# Reshaping a minibinder against sporulation protein YabP

The surface this binder covers is formed mostly by strands, where hydrophobic side chains lie among exposed backbone groups and a few acidic residues. It belongs to sporulation protein YabP from Halobacteroidaceae, and the sequence shown may be one domain of that protein. The binder is a helical miniprotein of 71 residues.

Target sequence: MSKHQVRMDNRELLEIEGVIEVINFSDEQISLATELGPLLILGEDLNIQQLNLDNGELIVDGYINGLDYSQDDNGDGILSNLFK

Starting binder: SREEAVELIMEALRARGYGMSDAQRRRFARVIVEQHGSPDEIARQAIRLARLGDEESEEFRRKIREALAND

Modelled complex:
């Protein structure tokens, strides 16, 4: 059974479970450690709507451009390389 | 007060120095204070987000308890 879920509504609301740690958070990028590995979220006007790190829960609003699990040891992923 | 707790959390997040703006730090602090019901829970969320060390965490918990007791 997966310990990590992501739900996206209307590309404007992102509900994430299984979050271990928030690595970085800006209005265009969110970098997370999750139960299933690092996740990079790309978007516009990203903001926090809900945070509970005890339960591993994060809800973000804004406009979602991409979700990227392909990061390597250098922090480079497929989507981050395309949007440089 | 809740405002005092928000300011304490913003100070902790500012010291971390990631790519957050002041507006984002304030929104994080407000979300933490408004979504969690106890001073201990509020402090714990902020400590994890700001990644405070053990000594800083104990002092931060004390400050949060004092701030919220004035509400």
């Amino acid at each position: 059974m997966s310990k990590h879920q992501v739900r996206m509504d209307n590309r404007e609301l992102l509900e994430i479970e299984g979050v271990i740690e928030v690595i970085n958070f800006s209005d265009e990028q969110i970098s997370l450690a999750t139960e299933l590995g690092p996740l990079l979220i790309l978007g516009e006007d990203l903001n926090i709507q809900q945070l509970n790190l005890d339960n591993g829960e994060l809800i973000v609003d804004g406009y979602i451009n991409g979700l990227d699990y392909s990061q390597d040891d250098n922090g480079d992923g497929i989507l981050s390389n395309l949007f440089k | 007060s809740r405002e005092e707790a928000v300011e304490l959390i913003m100070e902790a997040l500012r010291a971390r120095g990631y790519g957050m703006s002041d507006a984002q730090r304030r929104r994080f602090a407000r979300v933490i204070v408004e979504q969690h019901g106890s001073p201990d829970e509020i402090a714990r969320q902020a400590i994890r987000l700001a990644r405070l060390g053990d000594e800083e965490s104990e002092e931060f918990r004390r400050k949060i308890r004092e701030a919220l007791a004035n509400d």

All structures and changes in binding described here are computed predictions, unconfirmed by measurement. Each variant is made from the best design so far, called the parent, and compared with it. Target residues are always identified as such, and all others belong to the binder.

1. Q: What is F28L predicted to do to binding? A: Nothing notable; predicted binding holds steady, and the parent stays. Phe28, on helix 2, rests against target Phe25 and Ile48, and leucine reaches both. Nearby, Arg27 loses its hold on target Ile48, and Gln35 loses a hydrogen bond to the target backbone. A smaller hydrophobic side chain appears adequate here.

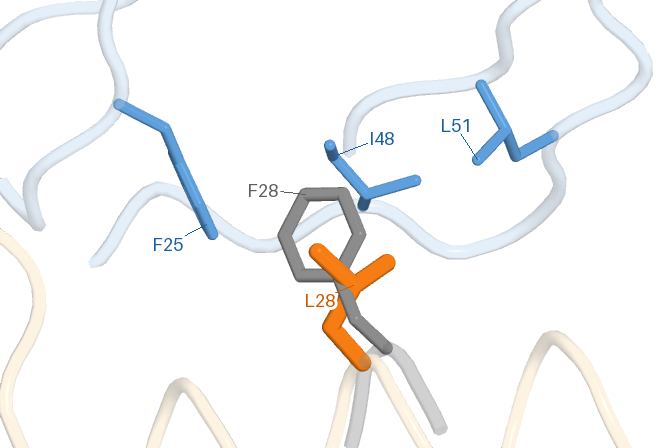
F28L beside target Phe25, Ile48 and Leu51, with the old side chain gray, the new one orange and target residues blue. Dashes in these pictures mark polar contacts in a single prediction; the text goes by what most predictions agree on, which may be fewer bonds.

2. Q: Compare Y18Q+M20L+R27K with the parent: which is expected to bind more tightly? A: Neither; they look equivalent, so the parent is kept. In the first loop, Gln18 gives up tyrosine's contact with target Asn24, while Leu20 meets target Phe25 as methionine does. On helix 2, Lys27 hydrogen-bonds to target Asn47 but lacks arginine's contacts with target Ile48 and its salt bridge to target Asp61. Those interactions seem dispensable, or their loss is offset.

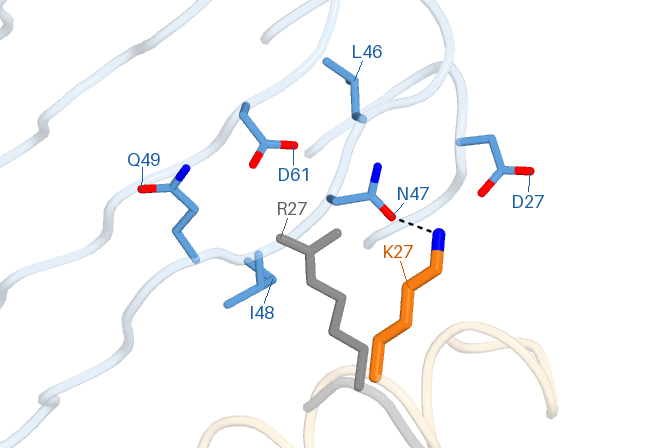
R27K with target Asn47, Ile48, Asp61 and neighbouring residues.

3. Q: Claim: F28H+L49S is a better binder than the parent. Agree or disagree? A: Disagree; it is predicted to bind far worse. In the parent, Phe28 covers target Phe25 and Ile48, and Leu49 on helix 3 covers target Val22 and Leu51. The variant cannot be placed reliably, so its contacts are unknown. Polar side chains probably suit this hydrophobic patch poorly, though the two effects cannot be separated.

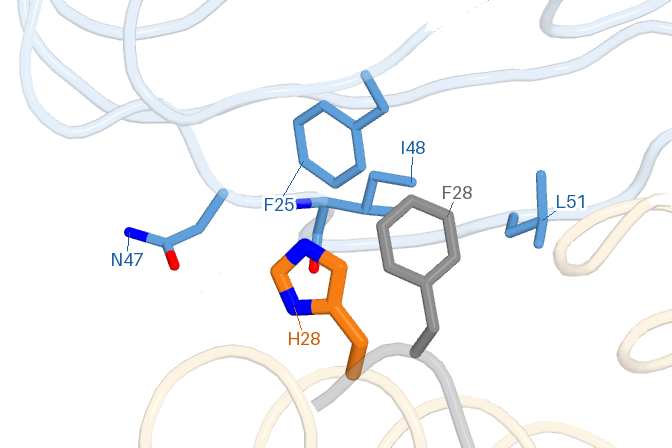
F28H with target Phe25, Asn47, Ile48 and Leu51.

4. Q: In which direction does Y18I shift predicted affinity? A: Upward, and this variant becomes the parent. Tyrosine in the first loop leans on target Asn24, whereas isoleucine only grazes target Val22 and Ile23. Next door, Gly19 gains backbone-to-backbone hydrogen bonds with target Ile23 and Phe25, and Gln24 settles against that same phenylalanine. Some polar contacts disappear, including the Arg27 salt bridge. The benefit may come from letting the loop pair with the target strand.

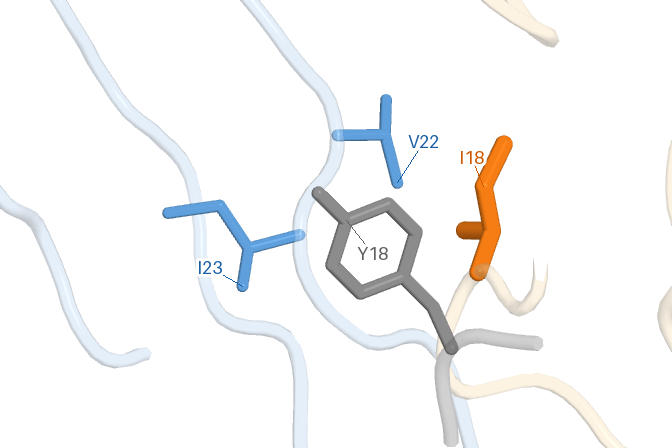
Y18I near target Val22 and Ile23, with the old binder laid onto the new pose.

5. Q: What does E11R+R48L+R65E do to binding? A: It strengthens predicted binding, and all three substitutions carry forward. On helix 3, Arg48 forms a salt bridge with target Asp54 and a hydrogen bond to the backbone of target Leu53; leucine simply lies against both. Gln24 also gains a hydrogen bond to target Asn47. Positions 11 and 65, on helices 1 and 4, make no lasting target contact. Leucine may be cheaper to bury than a charged group, but the distant charge swaps could contribute too.

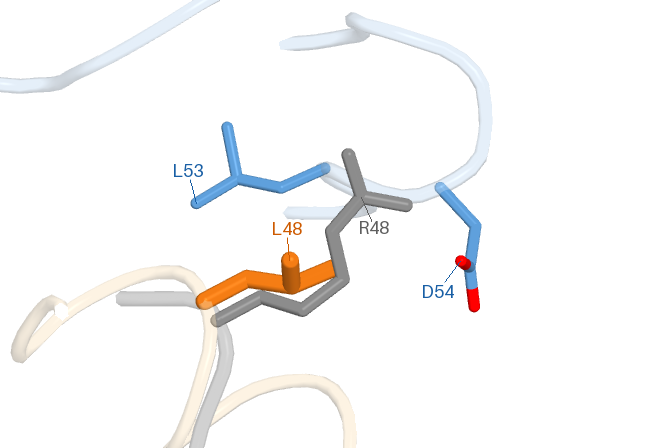
R48L beside target Leu53 and Asp54.

6. Q: Which should bind more tightly, Q24N+H36D+Q45Y or the parent? A: The parent, by a wide predicted margin. Its Gln24, on helix 2, hydrogen-bonds to target Asp27, Leu46 and Asn47. Loop residue His36 bonds to the backbone of target Leu51, and Gln45 on helix 3 to target Asn52, Leu53 and Asp54. No dependable pose emerges for the variant. A shorter amide, a new negative charge and a bulky ring could each upset these bonds.

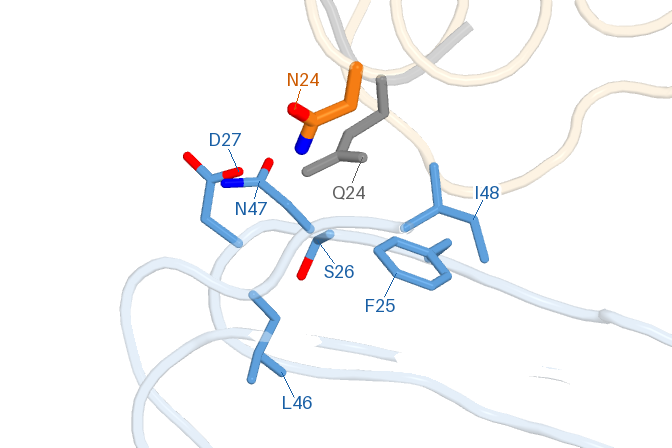
Q24N laid onto the earlier design's pose, near target Phe25, Asp27, Leu46 and Asn47.

7. Q: Claim: F28E+Q35W+Q45S improves on the parent. Agree or disagree? A: Disagree; computed binding is much weaker. The parent's Phe28 sits among target Phe25, Ile48 and Leu51, while Gln35 on helix 2 touches target Gln50 and bonds to the backbone of target Leu51. The variant's placement is uncertain. Burying glutamate would probably be costly, tryptophan lacks glutamine's amide, and serine may be too short to reach the partners of Gln45.

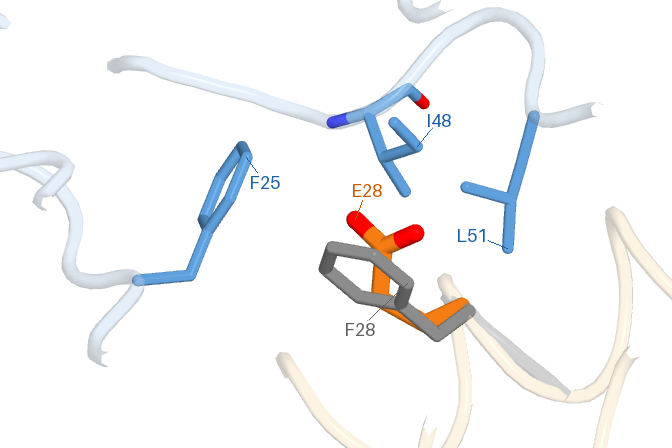
F28E laid onto the earlier design's pose, with target Phe25, Ile48 and Leu51.

8. Q: Which way does I18Y+F28L+H36F move affinity? A: Downward; predicted affinity drops sharply. Tyr18 lies against target Ile23, but Gly19 loses its bond to target Phe25. Leu28 no longer reaches target Leu51, and Phe36 touches target Asn52 without histidine's hydrogen bond to the target backbone. Gln24 loses two hydrogen bonds as well. Since F28L alone is neutral in the starting design, suspicion falls more on the other two substitutions, or on the combination.

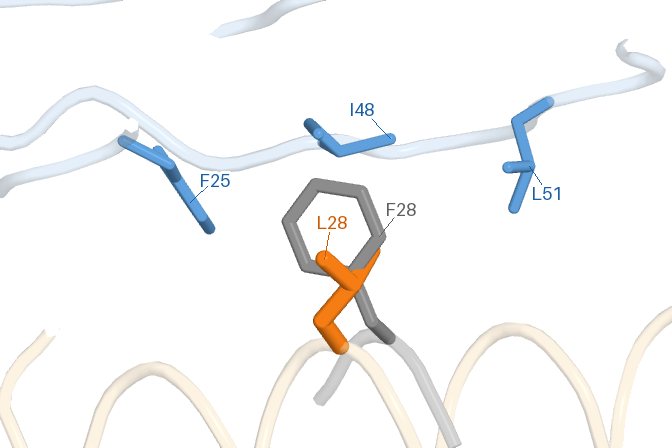
F28L among target Phe25, Ile48 and Leu51.

9. Q: What does I18V+G19L+Q35G do to binding? A: It greatly weakens modelled binding. The binder shifts, and none of the three new residues holds a target contact. Gone are Gly19's backbone bond to target Phe25 and Gln35's contacts with target Gln50 and Leu51. Glycine may allow a loop shape that leucine resists, while at position 35 it removes a side chain and may loosen the helix.

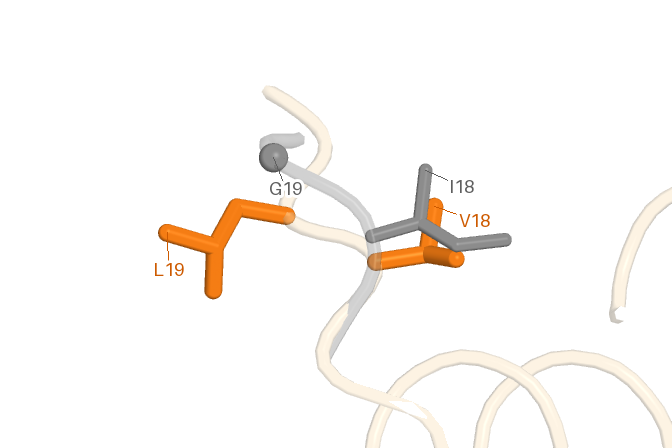
G19L and I18V, with the old binder laid onto the new pose.

10. Q: Compare R27N+R44K+Q45A with the parent: which binds more tightly? A: The parent is strongly favored in the prediction. Its Arg27 contacts target Asn47 and Ile48, and Arg44 on helix 3 forms a salt bridge with target Asp54. The variant has no trustworthy pose. Lysine keeps the charge, but asparagine shortens the reach at position 27, and alanine cannot make Gln45's side-chain hydrogen bonds. Any of the three may contribute.

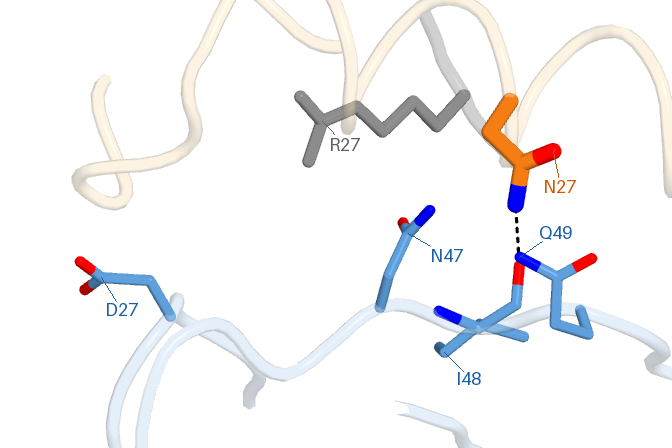
R27N with target Asp27, Asn47, Ile48 and Gln49.

11. Q: Claim: R16A+K63R binds better than the parent. Agree or disagree? A: Agree; it is predicted to bind better and becomes the new parent. Neither position, on helices 1 and 4 respectively, holds a target contact before or after. Ile18 now rests more firmly on target Val22, while Gln24 loses its bond to target Asn47. An indirect effect on the first loop is possible, but the contacts do not settle the cause.

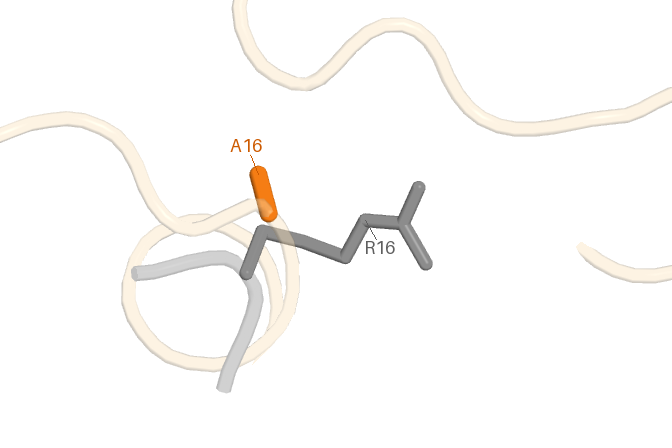
R16A on the binder.

12. Q: In which direction does V31F+R51N shift affinity? A: Steeply downward, by prediction. Val31, on helix 2, fits against target Ile48, Gln49 and Gln50, and loop residue Arg51 lies against target Glu21. The variant finds no convincing placement. Phenylalanine may be too large for valine's space, and asparagine removes a positive charge beside an acidic residue.

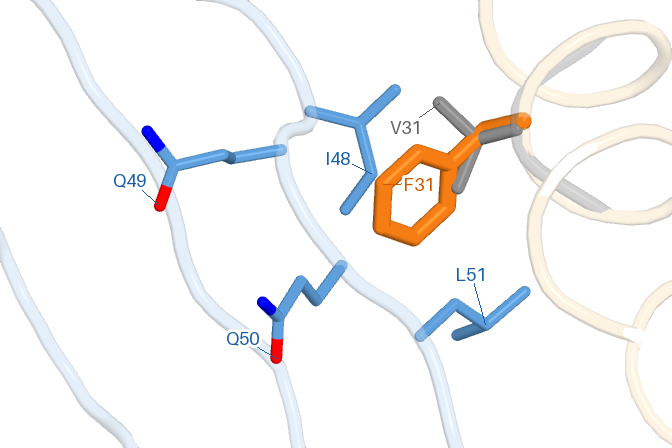
V31F laid onto the earlier design's pose, with target Ile48, Gln49, Gln50 and Leu51.

13. Q: What does M10Q+E34D do to binding? A: It weakens predicted binding. Positions 10 and 34, on helices 1 and 2, have no persistent target contact in either design, so the interface offers no explanation. Aspartate favors helices less than glutamate does, and glutamine is more polar than methionine, so the binder's own fold may suffer.

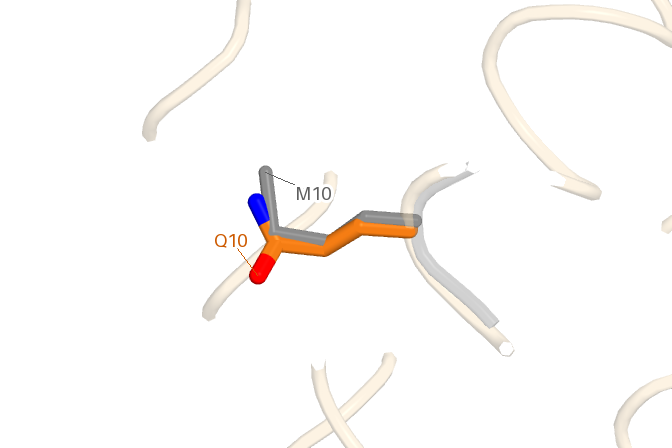
M10Q on the binder.

14. Q: Which is expected to bind more tightly, V6I+I9L+F60V or the parent? A: The parent is. Positions 6 and 9 on helix 1 and position 60 on helix 4 stay out of steady contact with the target. Phe28 actually gains a contact with target Leu51, which does not explain the decline. Altered packing within the binder is one possibility.

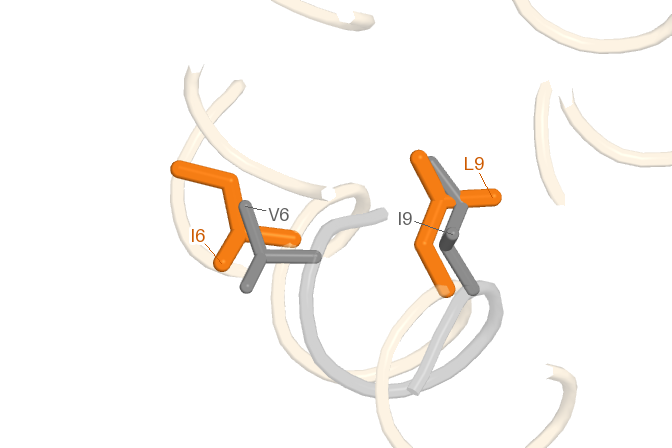
V6I and I9L on the binder.

15. Q: Claim: A12L is a better binder than the parent. Agree or disagree? A: Disagree; predicted binding is about equal, and the parent stays. Neither alanine nor leucine at this helix 1 position engages the target, so the added hydrophobic bulk apparently offers the interface nothing.

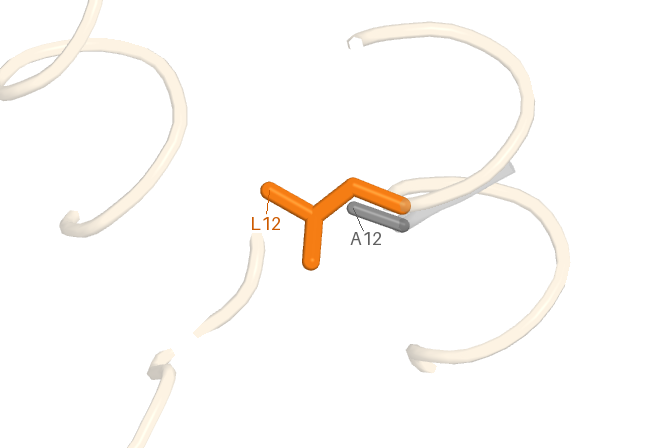
A12L on the binder.

16. Q: Which way does V6I alone move affinity? A: Neither way; computed affinity is about unchanged, and the substitution is not kept. Isoleucine, like valine, makes no stable target contact from helix 1. This suggests that the decline in variant 14 involves I9L, F60V or the combination.

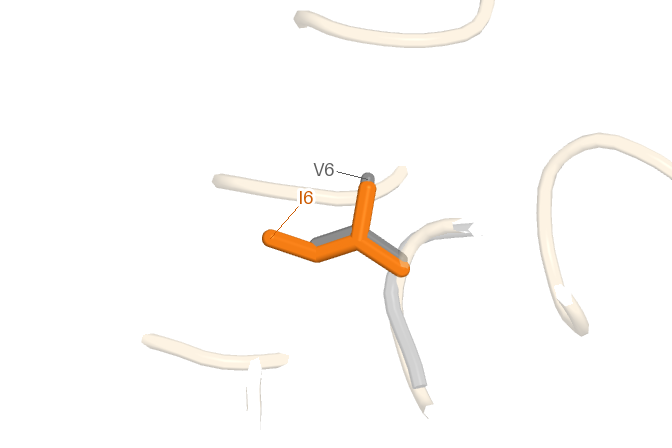
V6I on the binder.

17. Q: What does F28L+L49P do to binding? A: It severely weakens predicted binding. In the parent, Phe28 meets target Phe25 and Ile48, and Leu49 meets target Val22 and Leu53; the variant cannot be positioned with confidence. Proline is the likelier cause, because it lacks the backbone hydrogen that helix 3 needs and F28L alone is tolerated, although in an earlier parent.

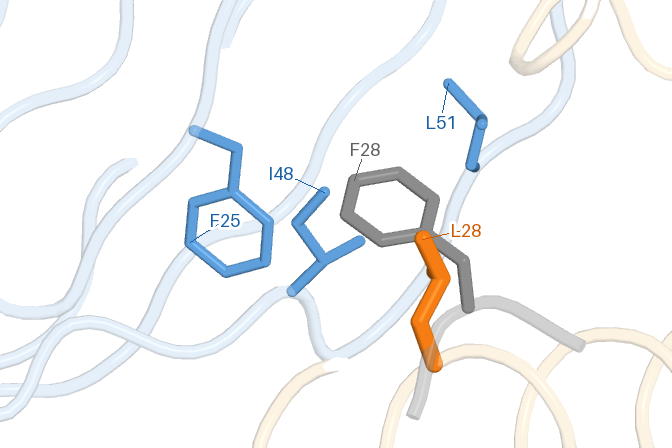
F28L next to target Phe25, Ile48 and Leu51.

The best design is variant 11, which carries E11R+R16A+Y18I+R48L+K63R+R65E relative to the start. It is predicted to bind far better than the starting design, and its interface is modelled with confidence.

Final binder: SREEAVELIMRALRAAGIGMSDAQRRRFARVIVEQHGSPDEIARQAILLARLGDEESEEFRRRIEEALAND

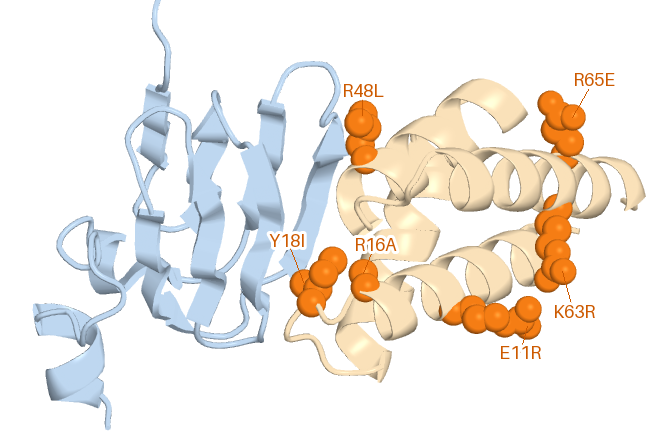
The final complex, with the target pale blue, the binder pale orange and side chains that differ from the start as orange spheres.

Against this target, the predictions favor a binder that pairs with exposed strand backbone and covers the hydrophobic side chains beside it. In the first loop, that means isoleucine at 18 and glycine at 19, whose backbone bonds to target Ile23 and Phe25. Hydrophobic residues at 20, 28, 31, 32 and 49 cover target Val22, Phe25, Ile48, Leu51 and Leu53. Phenylalanine or leucine can serve at 28, at least in the starting design, and compact valine appears to suit 31.

Around that patch, the favored design keeps hydrogen bonds from Gln24, His36 and Gln45, Gln35 against target Gln50, and the salt bridge from Arg44 to target Asp54. Other salt bridges seem expendable: Arg27 loses its own, and leucine replaces Arg48, in variants with better predicted binding.

The predictions disfavor variants with polar residues at 28, serine or proline at 49, bulk at 19 or 31, or a replacement for Gln45, though each of these warnings rests on substitutions made together. Positions away from the interface also shift predicted binding in both directions, so even conservative changes there deserve checking.